# A minibinder against a Flavobacterium DUF86 domain-containing protein

Target, a DUF86 domain-containing protein from Flavobacterium: MAKSFAHCKAIGVKENYDFAETEAYDALIIKLTRNSDVFFQQIVKGYFKLKGEDHLFFIDRLNLLEKIGVIDSADALMELKSFRNQAVHEYSAVAFQELYEEAVQLTPFFQKTVSDFTNYLKREGAL

Starting binder: NVTVADIKRVAREARRGATPELRREWRRLKREAQAAVAAGGGPAADLLVVVYKLLRVELSDEVDPD

Structure prediction before any mutation:
Amino acid sequence: MAKSFAHCKAIGVKENYDFAETEAYDALIIKLTRNSDVFFQQIVKGYFKLKGEDHLFFIDRLNLLEKIGVIDSADALMELKSFRNQAVHEYSAVAFQELYEEAVQLTPFFQKTVSDFTNYLKREGAL
Amino acid sequence: NVTVADIKRVAREARRGATPELRREWRRLKREAQAAVAAGGGPAADLLVVVYKLLRVELSDEVDPD
């Protein structure tokens, strides 16, 4: 994901993209959506299950992430979920320029969230 | 038996450049963590899987290209 992000930043946001540039953005979007799904649905969920919190709904797990300081608010994580849903839908129907802009904006936010969760696990002695 | 320390070591080395040997070791760590869960492994095995997946998300370009 980091290499795909650097590549897309070098291309920048434009009105038109050639085939190689489109492939670079598509690769970033696929990695962002896959990695965010794995992070929230498997990693975060799996960790809170270890802590005896396996009865929680998705929103409760987001609230716990906010409480431990991994995110500023649960609403910020809903933007990543909305992006994932939009990415799947918009490839079938709509102009991709806005999706490319969002991918570049959300990638550093997601990378920071993963890093902050990793640091939290280190402080907890899990890492 | 795989440990959290093993997963952390391989992830650290892979950040500098994943070789075919490191990619094979990474896949072995996955299999061993999954086997520990399948054997009824409890919290220690579940932690290995969480750690493996977390570090894989950080290293996806290096250890398991799409």

All structures and changes in binding described here are predictions, not measurements.

## Helix 3 and the binder's tail

The first trial combines Glu58Arg and Asp66Pro. Glu58, in the binder's helix 3, rests against the target's Val114 and hydrogen-bonds to Thr118, while the terminal Asp66 only grazes the target's Lys31 and Arg34. Should both changes be made, recognition of the target is predicted to deteriorate sharply. No reliable bound structure emerges, and this trial alone cannot divide the blame.

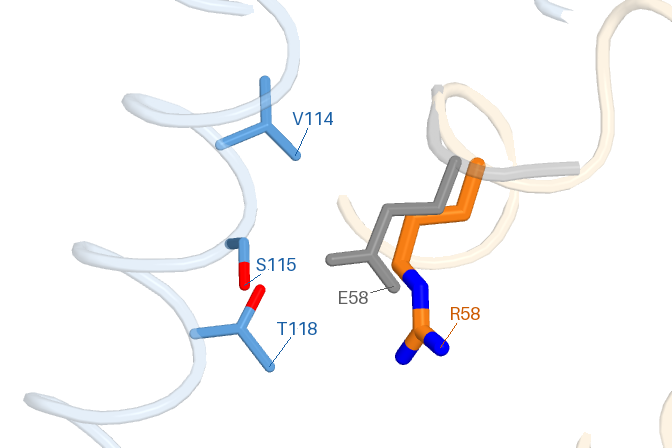
Glu58Arg beside target Val114, Ser115 and Thr118, with the old side chain gray, the new one orange and target residues blue. Here and below, any dashes link polar atoms that lie close in one sampled model; only those that persist from model to model count as bonds in the text.

Next come Leu54Gly, Ser60Leu and Asp61Ala. The binder's Leu54 sits among the target's Phe39, Ile43, Phe117, Thr118 and Leu121. Ser60 hydrogen-bonds to the backbone of target Met1, and Asp61 to that of Met1, Ala2 and Lys3. For this combination, the predicted verdict on binding is strongly unfavorable. The binder finds no dependable position, plausibly because it gives up a hydrophobic anchor and its polar hold on the target's N terminus together.

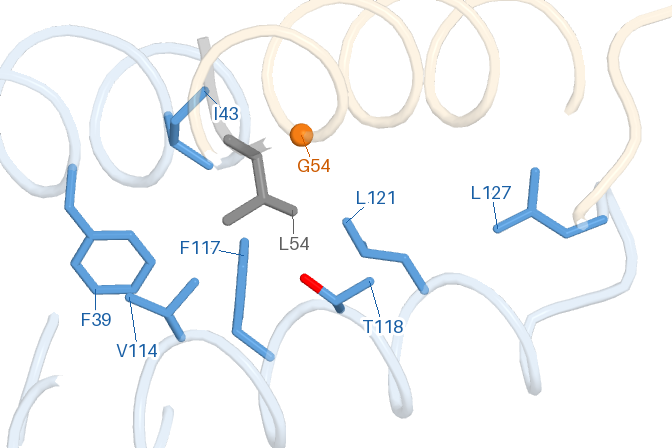
Leu54Gly among target Phe39, Ile43, Phe117, Thr118 and Leu121.

Val50Trp is then paired with Ser60Leu. The binder's Val50 lies against target Gly46, and Ser60 bonds to the target's Met1 backbone. This variant is predicted to bind much worse, and its placement is uncertain. A glycine lets a neighboring helix come close, so tryptophan may lack room, though losing the serine hydroxyl could also matter.

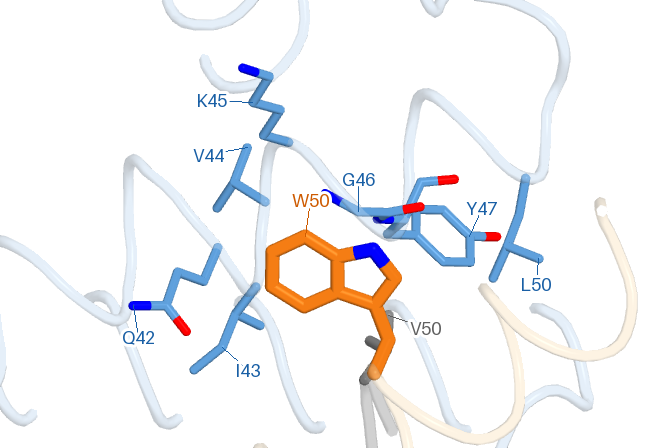
Val50Trp, laid onto the earlier design's pose, near target Ile43, Gly46 and Leu50.

The following trial makes Lys53His, Leu54His and Val57Leu. The binder's Lys53 hydrogen-bonds to target Gln42 and touches Ile43, Leu54 occupies its hydrophobic pocket, and Val57 meets target Asn35, Val38, Phe110 and Val114. In the model, these changes appear to impair binding.

His53 keeps touching Gln42 but loses the hydrogen bond. His54 bonds to Thr118 while leaving Phe39 and Ile43, and Leu57 reaches those two residues but leaves Phe110. A salt bridge also forms between binder Asp46 and target Lys49. The new polar contacts may not repay the cost of putting histidine in a greasy pocket, but no change is isolated.

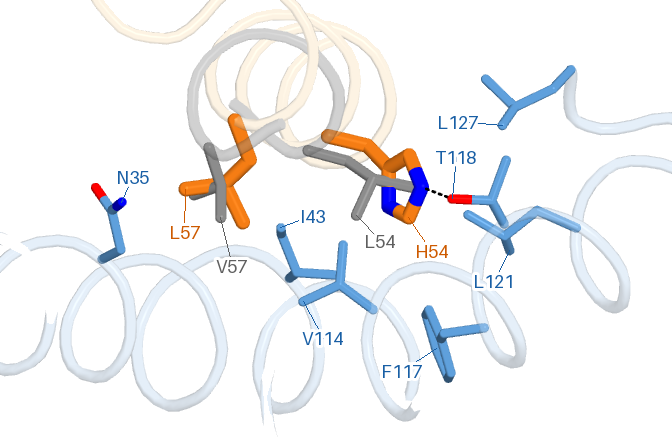
Leu54His and Val57Leu with target Asn35, Ile43, Val114, Phe117 and Thr118.

Glu62Pro is tried alone, at a helix 3 position that only brushes the target's Lys3. The variant's predicted affinity probably sinks far below that of the best design so far, and no convincing complex forms. So faint a contact hardly explains this. Proline lacks a backbone NH and may distort the helix beside binder Ser60 and Asp61.

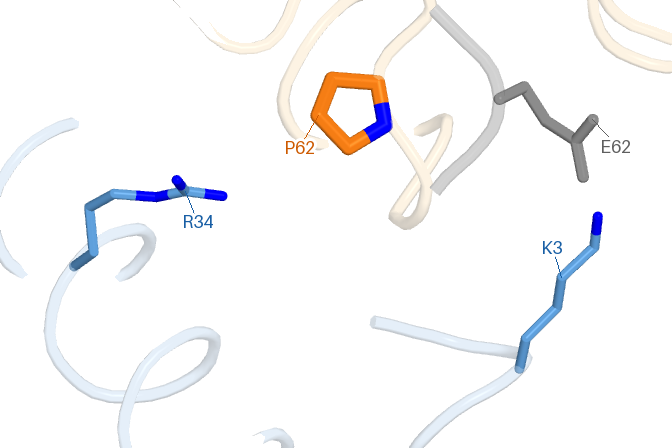
Glu62Pro, laid onto the earlier design's pose, near target Lys3 and Arg34.

Glu58Arg now returns by itself, replacing the glutamate that touches target Val114 and bonds to Thr118. With this change, recognition is expected to deteriorate severely. The model again cannot place the binder reliably, so Asp66Pro is not needed to explain the first trial. Arginine is longer, oppositely charged and unable to accept a side-chain hydrogen bond, which suggests that the carboxylate's pairing with Thr118 matters.

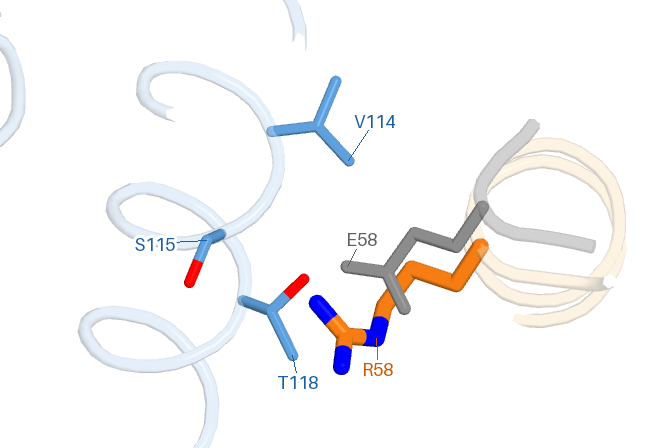
Glu58Arg next to target Val114, Ser115 and Thr118.

## The hydrophobic face and the target's C terminus

Val57Ile enlarges the binder residue that meets target Asn35, Val38, Phe110 and Val114. Looking at this change, the computed verdict is favorable, and it is carried forward. Ile57 trades Phe110 for Phe39 and keeps the other neighbors. Binder Asp46 gains a salt bridge to target Lys49, and binder Lys53 reaches target Val38. The extra carbon probably fills the site a little more while preserving valine's branched shape.

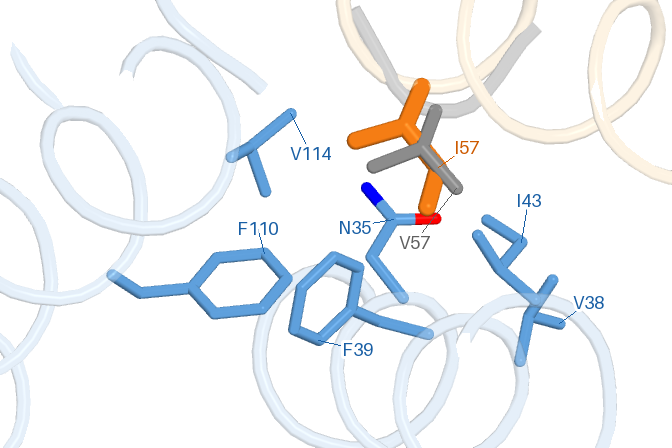
Val57Ile among target Asn35, Val38, Phe39, Phe110 and Val114.

On that design, Val4Phe, Pro43Ala and Leu54Ile are made together. The binder's Val4, in helix 1, skims target Ala126 and Leu127, and its Pro43 skims target Leu50. Leu54 contacts target Phe39, Ile43, Phe117 and Thr118. The variant is modelled to bind far worse, with no trustworthy docking. Isoleucine branches closer to the backbone than leucine and may fit the pocket poorly, although either other change could contribute.

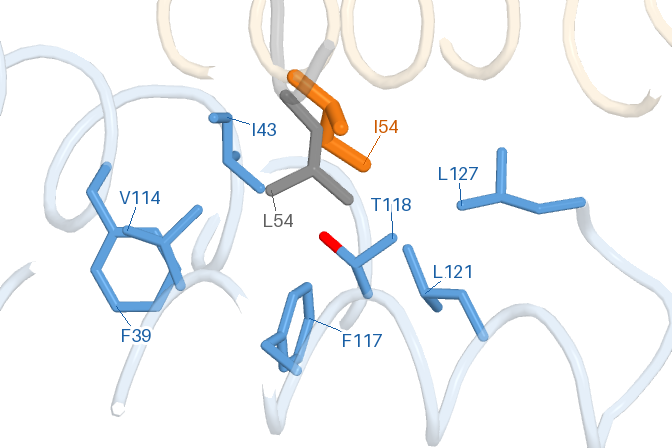
Leu54Ile among target Phe39, Ile43, Phe117 and Thr118.

Val51Leu alters a binder residue that leans on the target's last residue, Leu127. It appears to impair predicted binding greatly. Leu51 still touches Leu127, but binder Leu54 loses target Phe39. The longer side chain may nudge the helix out of place, though the contacts explain little of so large a drop.

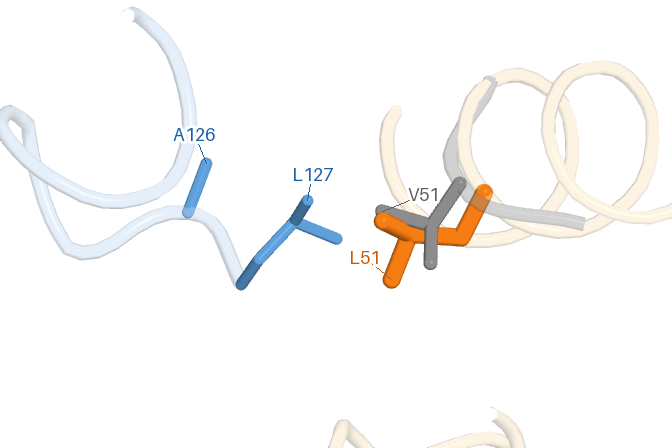
Val51Leu beside target Ala126 and Leu127.

The next changes are Asp46Gln, Ile57Trp and Glu58Leu. The binder's Asp46 pairs with target Lys49, Ile57 nestles among target Asn35, Val38, Phe39 and Val114, and Glu58 bonds to target Thr118. Predicted affinity probably falls well below that of the best design so far, and the binding position is unresolved. Lost charge pairing, crowding by tryptophan and the missing bond to Thr118 are all plausible causes.

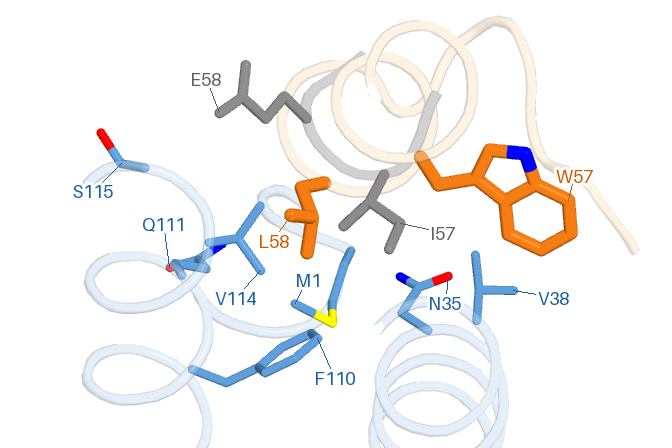
Ile57Trp and Glu58Leu near target Asn35, Val38, Phe110, Val114 and Ser115.

## The middle of helix 3

Trp26Phe and Lys53Ala are combined with Ile57Val, a return to the starting residue. The binder's Trp26, in helix 2, has no lasting contact with the target. Lys53 touches target Val38, Gln42 and Ile43 and bonds to Gln42, while Ile57 sits between target Val38 and Val114. Should these changes be made, recognition is predicted to improve, and all three are carried forward.

Ala53 touches only Ile43, Val57 swaps Phe39 back for Phe110, and Phe26 stays off the interface. Binder Val50 gains target Ile43 and binder Ser60 bonds to target Asn35, while Leu54 loses Phe39. The bond to Gln42 thus seems dispensable. The helix may seat better without the flexible lysine, but no single change can be credited.

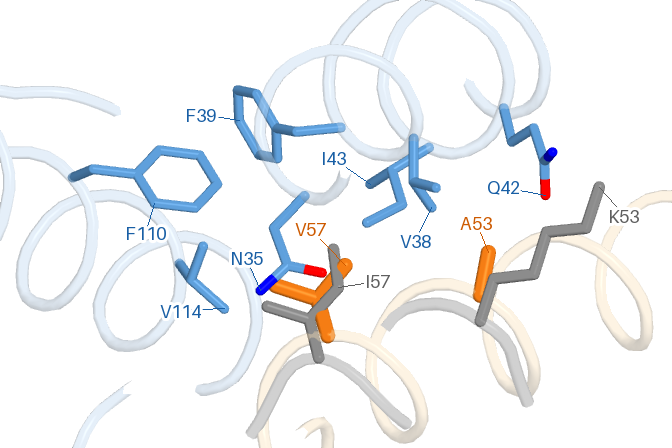
Ile57Val and Lys53Ala with target Asn35, Val38, Gln42, Ile43, Phe110 and Val114.

Leu54Asp replaces the binder leucine that now contacts target Ile43 and Thr118. Here the computed verdict is heavily unfavorable, and no credible bound arrangement is found. As a lone change, it is the clearest evidence on this pocket. A carboxylate probably pays too much to shed its water among such nonpolar neighbors.

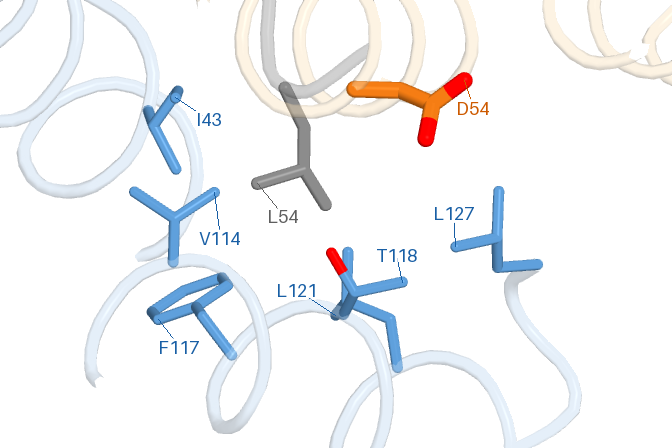
Leu54Asp, laid onto the earlier design's pose, among target Ile43, Phe117, Thr118 and Leu121.

Another trial brings Lys8Arg, Leu47Lys and Leu54Thr. The binder's Lys8 touches target Leu127 and bonds to its backbone, Leu47 lies against target Leu50 and Ala126, and Leu54 against Ile43 and Thr118. This variant is expected to bind much worse.

Arg8 and Lys47 keep their predecessors' partners, but Thr54 retains only Thr118, and binder Glu58 loses both Val114 and its hydrogen bond to Thr118. Threonine may underfill the pocket and let the helix shift. The new charge at position 47, beside nonpolar residues, could also cost something.

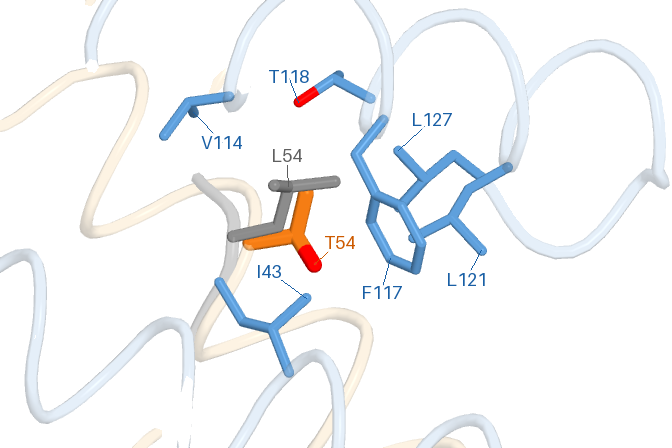
Leu54Thr among target Ile43, Val114, Phe117 and Thr118.

Val37Ala comes with Ala53Ile. The binder's Val37, in helix 2, scarcely reaches target Lys49, and Ala53 touches target Ile43. In the prediction, the pair appears to weaken binding drastically, leaving the binder without a settled position. Isoleucine's branch near the backbone may be awkward at position 53, or trimming Val37 may loosen the binder's own fold.

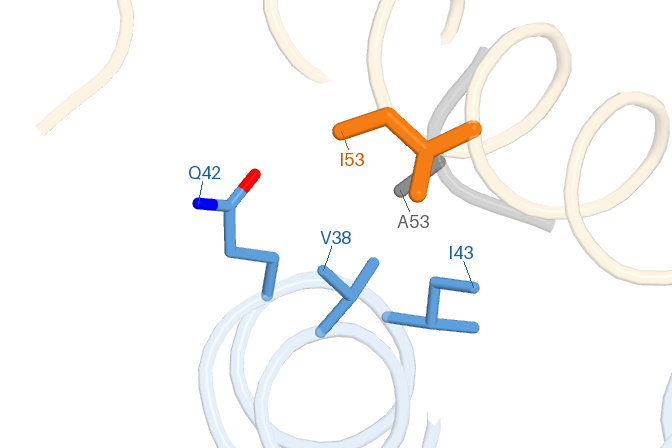
Ala53Ile near target Val38, Gln42 and Ile43.

Val57Asn and Glu58Gly change neighboring binder residues. Val57 contacts target Asn35, Val38, Phe110 and Val114, and Glu58 touches Val114 and bonds to Thr118. The modelled affinity probably drops far below that of the best design so far, with no well-defined complex. Asparagine brings a polar group into a mostly hydrophobic site, while glycine removes the hydrogen bond and tends to weaken helices, so either could be responsible.

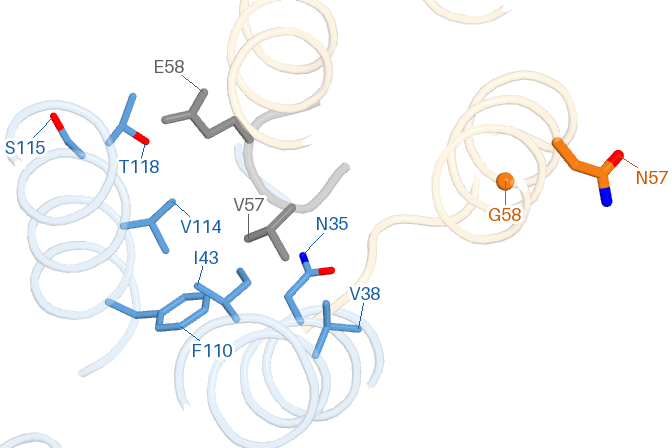
Val57Asn and Glu58Gly, laid onto the earlier design's pose, near target Val38, Phe110, Val114 and Thr118.

Ala14Leu is paired with Ala53Tyr. The binder's Ala14, in helix 1, makes no persistent target contact, and Ala53 reaches only target Ile43. With both in place, recognition is predicted to improve, and this becomes the best design so far.

Tyr53 spreads over target Val38, Gln42 and Ile43, while binder Ser60 loses its bond to target Asn35. The broad ring probably covers surface that alanine leaves open, without isoleucine's branch near the backbone. Leu14 stays clear of the target but might help the fold, so tyrosine cannot take sole credit.

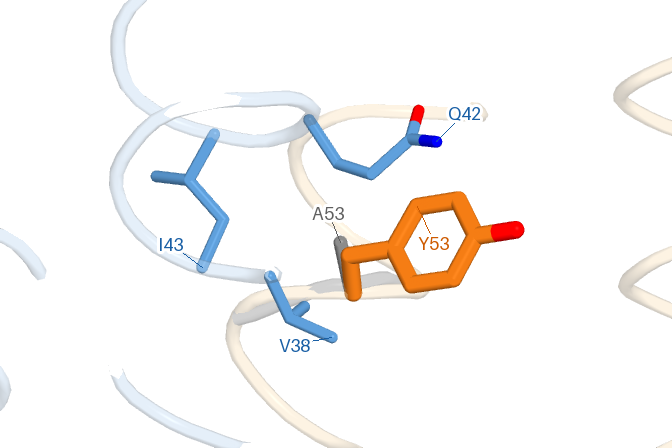
Ala53Tyr beside target Val38, Gln42 and Ile43.

## The pocket and the target's N terminus

Leu54Phe and Asp61Ser are tried on the updated design. The binder's Leu54 contacts target Ile43, Phe117 and Thr118, and Asp61 bonds to the backbone of target Met1, Ala2 and Lys3. Looking at this pair, the predicted verdict is very unfavorable.

Phe54 adds Val114 and Leu127, but binder Tyr53 loses Ile43 and Glu58 no longer rests against Val114 or Thr118. Ser61 keeps only a backbone-to-backbone bond with Ala2. The ring may wedge its neighbors away, and serine probably cannot replace a carboxylate that gathers several backbone NH groups.

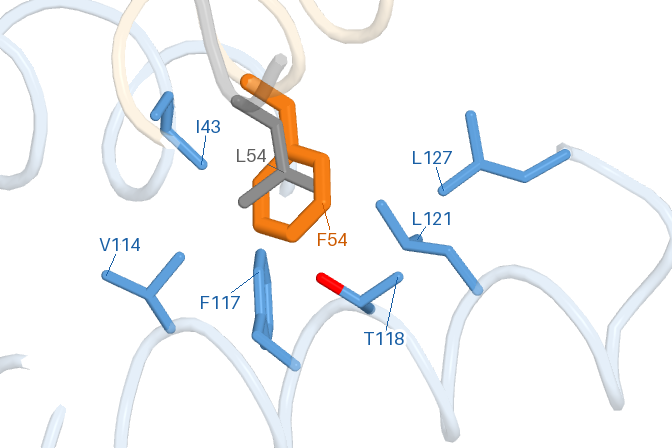
Leu54Phe among target Ile43, Val114, Phe117, Thr118 and Leu127.

Pro43Ile, Val50Ser and Asp61Glu are made together. The binder's Pro43 touches target Leu50, Val50 faces target Gly46, and Asp61 holds the target's N-terminal backbone. The variant is computed to bind far worse and cannot be placed with any certainty. Glutamate keeps the charge but may overshoot its backbone partners, and serine gives up a nonpolar contact. Neither effect can be separated from the loss of proline.

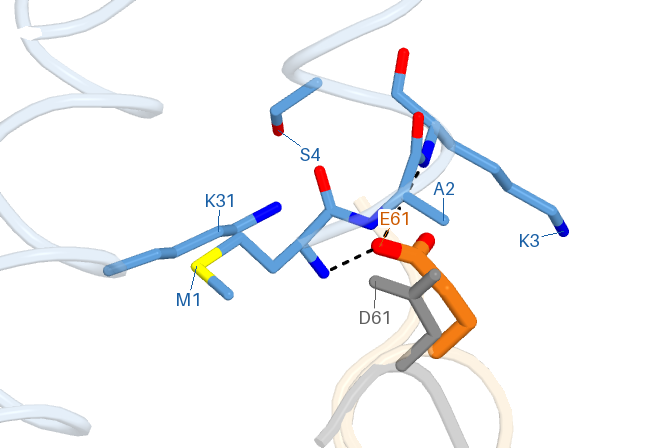
Asp61Glu near target Met1, Ala2 and Lys3.

## What the target wants at its interface

The best design overall carries Ala14Leu, Trp26Phe and Lys53Tyr relative to the start, with Val57 restored. It is predicted to bind far better than the starting binder, through a confidently modelled interface.

Final binder: NVTVADIKRVARELRRGATPELRREFRRLKREAQAAVAAGGGPAADLLVVVYYLLRVELSDEVDPD

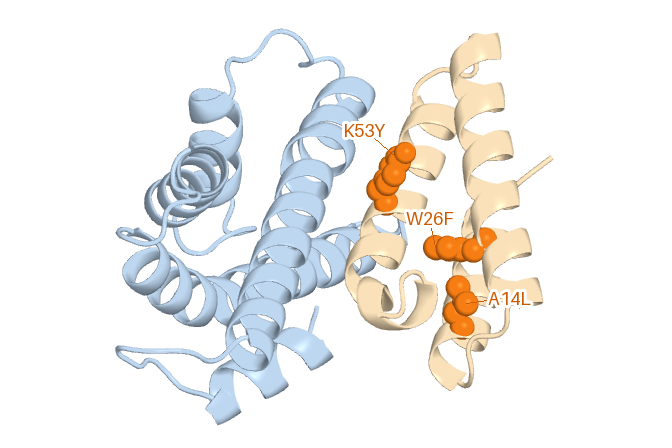
The whole final complex, with the target pale blue, the binder pale orange and side chains that differ from the start as orange spheres.

The predictions favor a binder whose helix 3 presents a closely fitted hydrophobic face. Position 54 does best as leucine, against target Ile43, Phe117 and Thr118. Every replacement fares worse, though only aspartate is tested alone. Position 57 suits valine or isoleucine, and valine is favored at 50 and 51, facing target Gly46 and Leu127. Position 53 has more freedom: alanine and tyrosine both appear in improved designs, with tyrosine covering target Val38, Gln42 and Ile43.

Around this face, the predictions favor keeping binder Glu58 for target Thr118, and binder Ser60 and Asp61 for the target's N-terminal backbone. The best design also retains Asp46 against target Lys49, Pro43 and Leu47 against target Leu50, and Lys8 against target Leu127, although none is tested singly.

Single changes argue against aspartate at binder position 54, leucine at 51, arginine at 58 and proline at 62. Combined changes suggest, less firmly, avoiding very bulky or polar side chains at 50 and 57, isoleucine at 53, and any replacement of Asp61.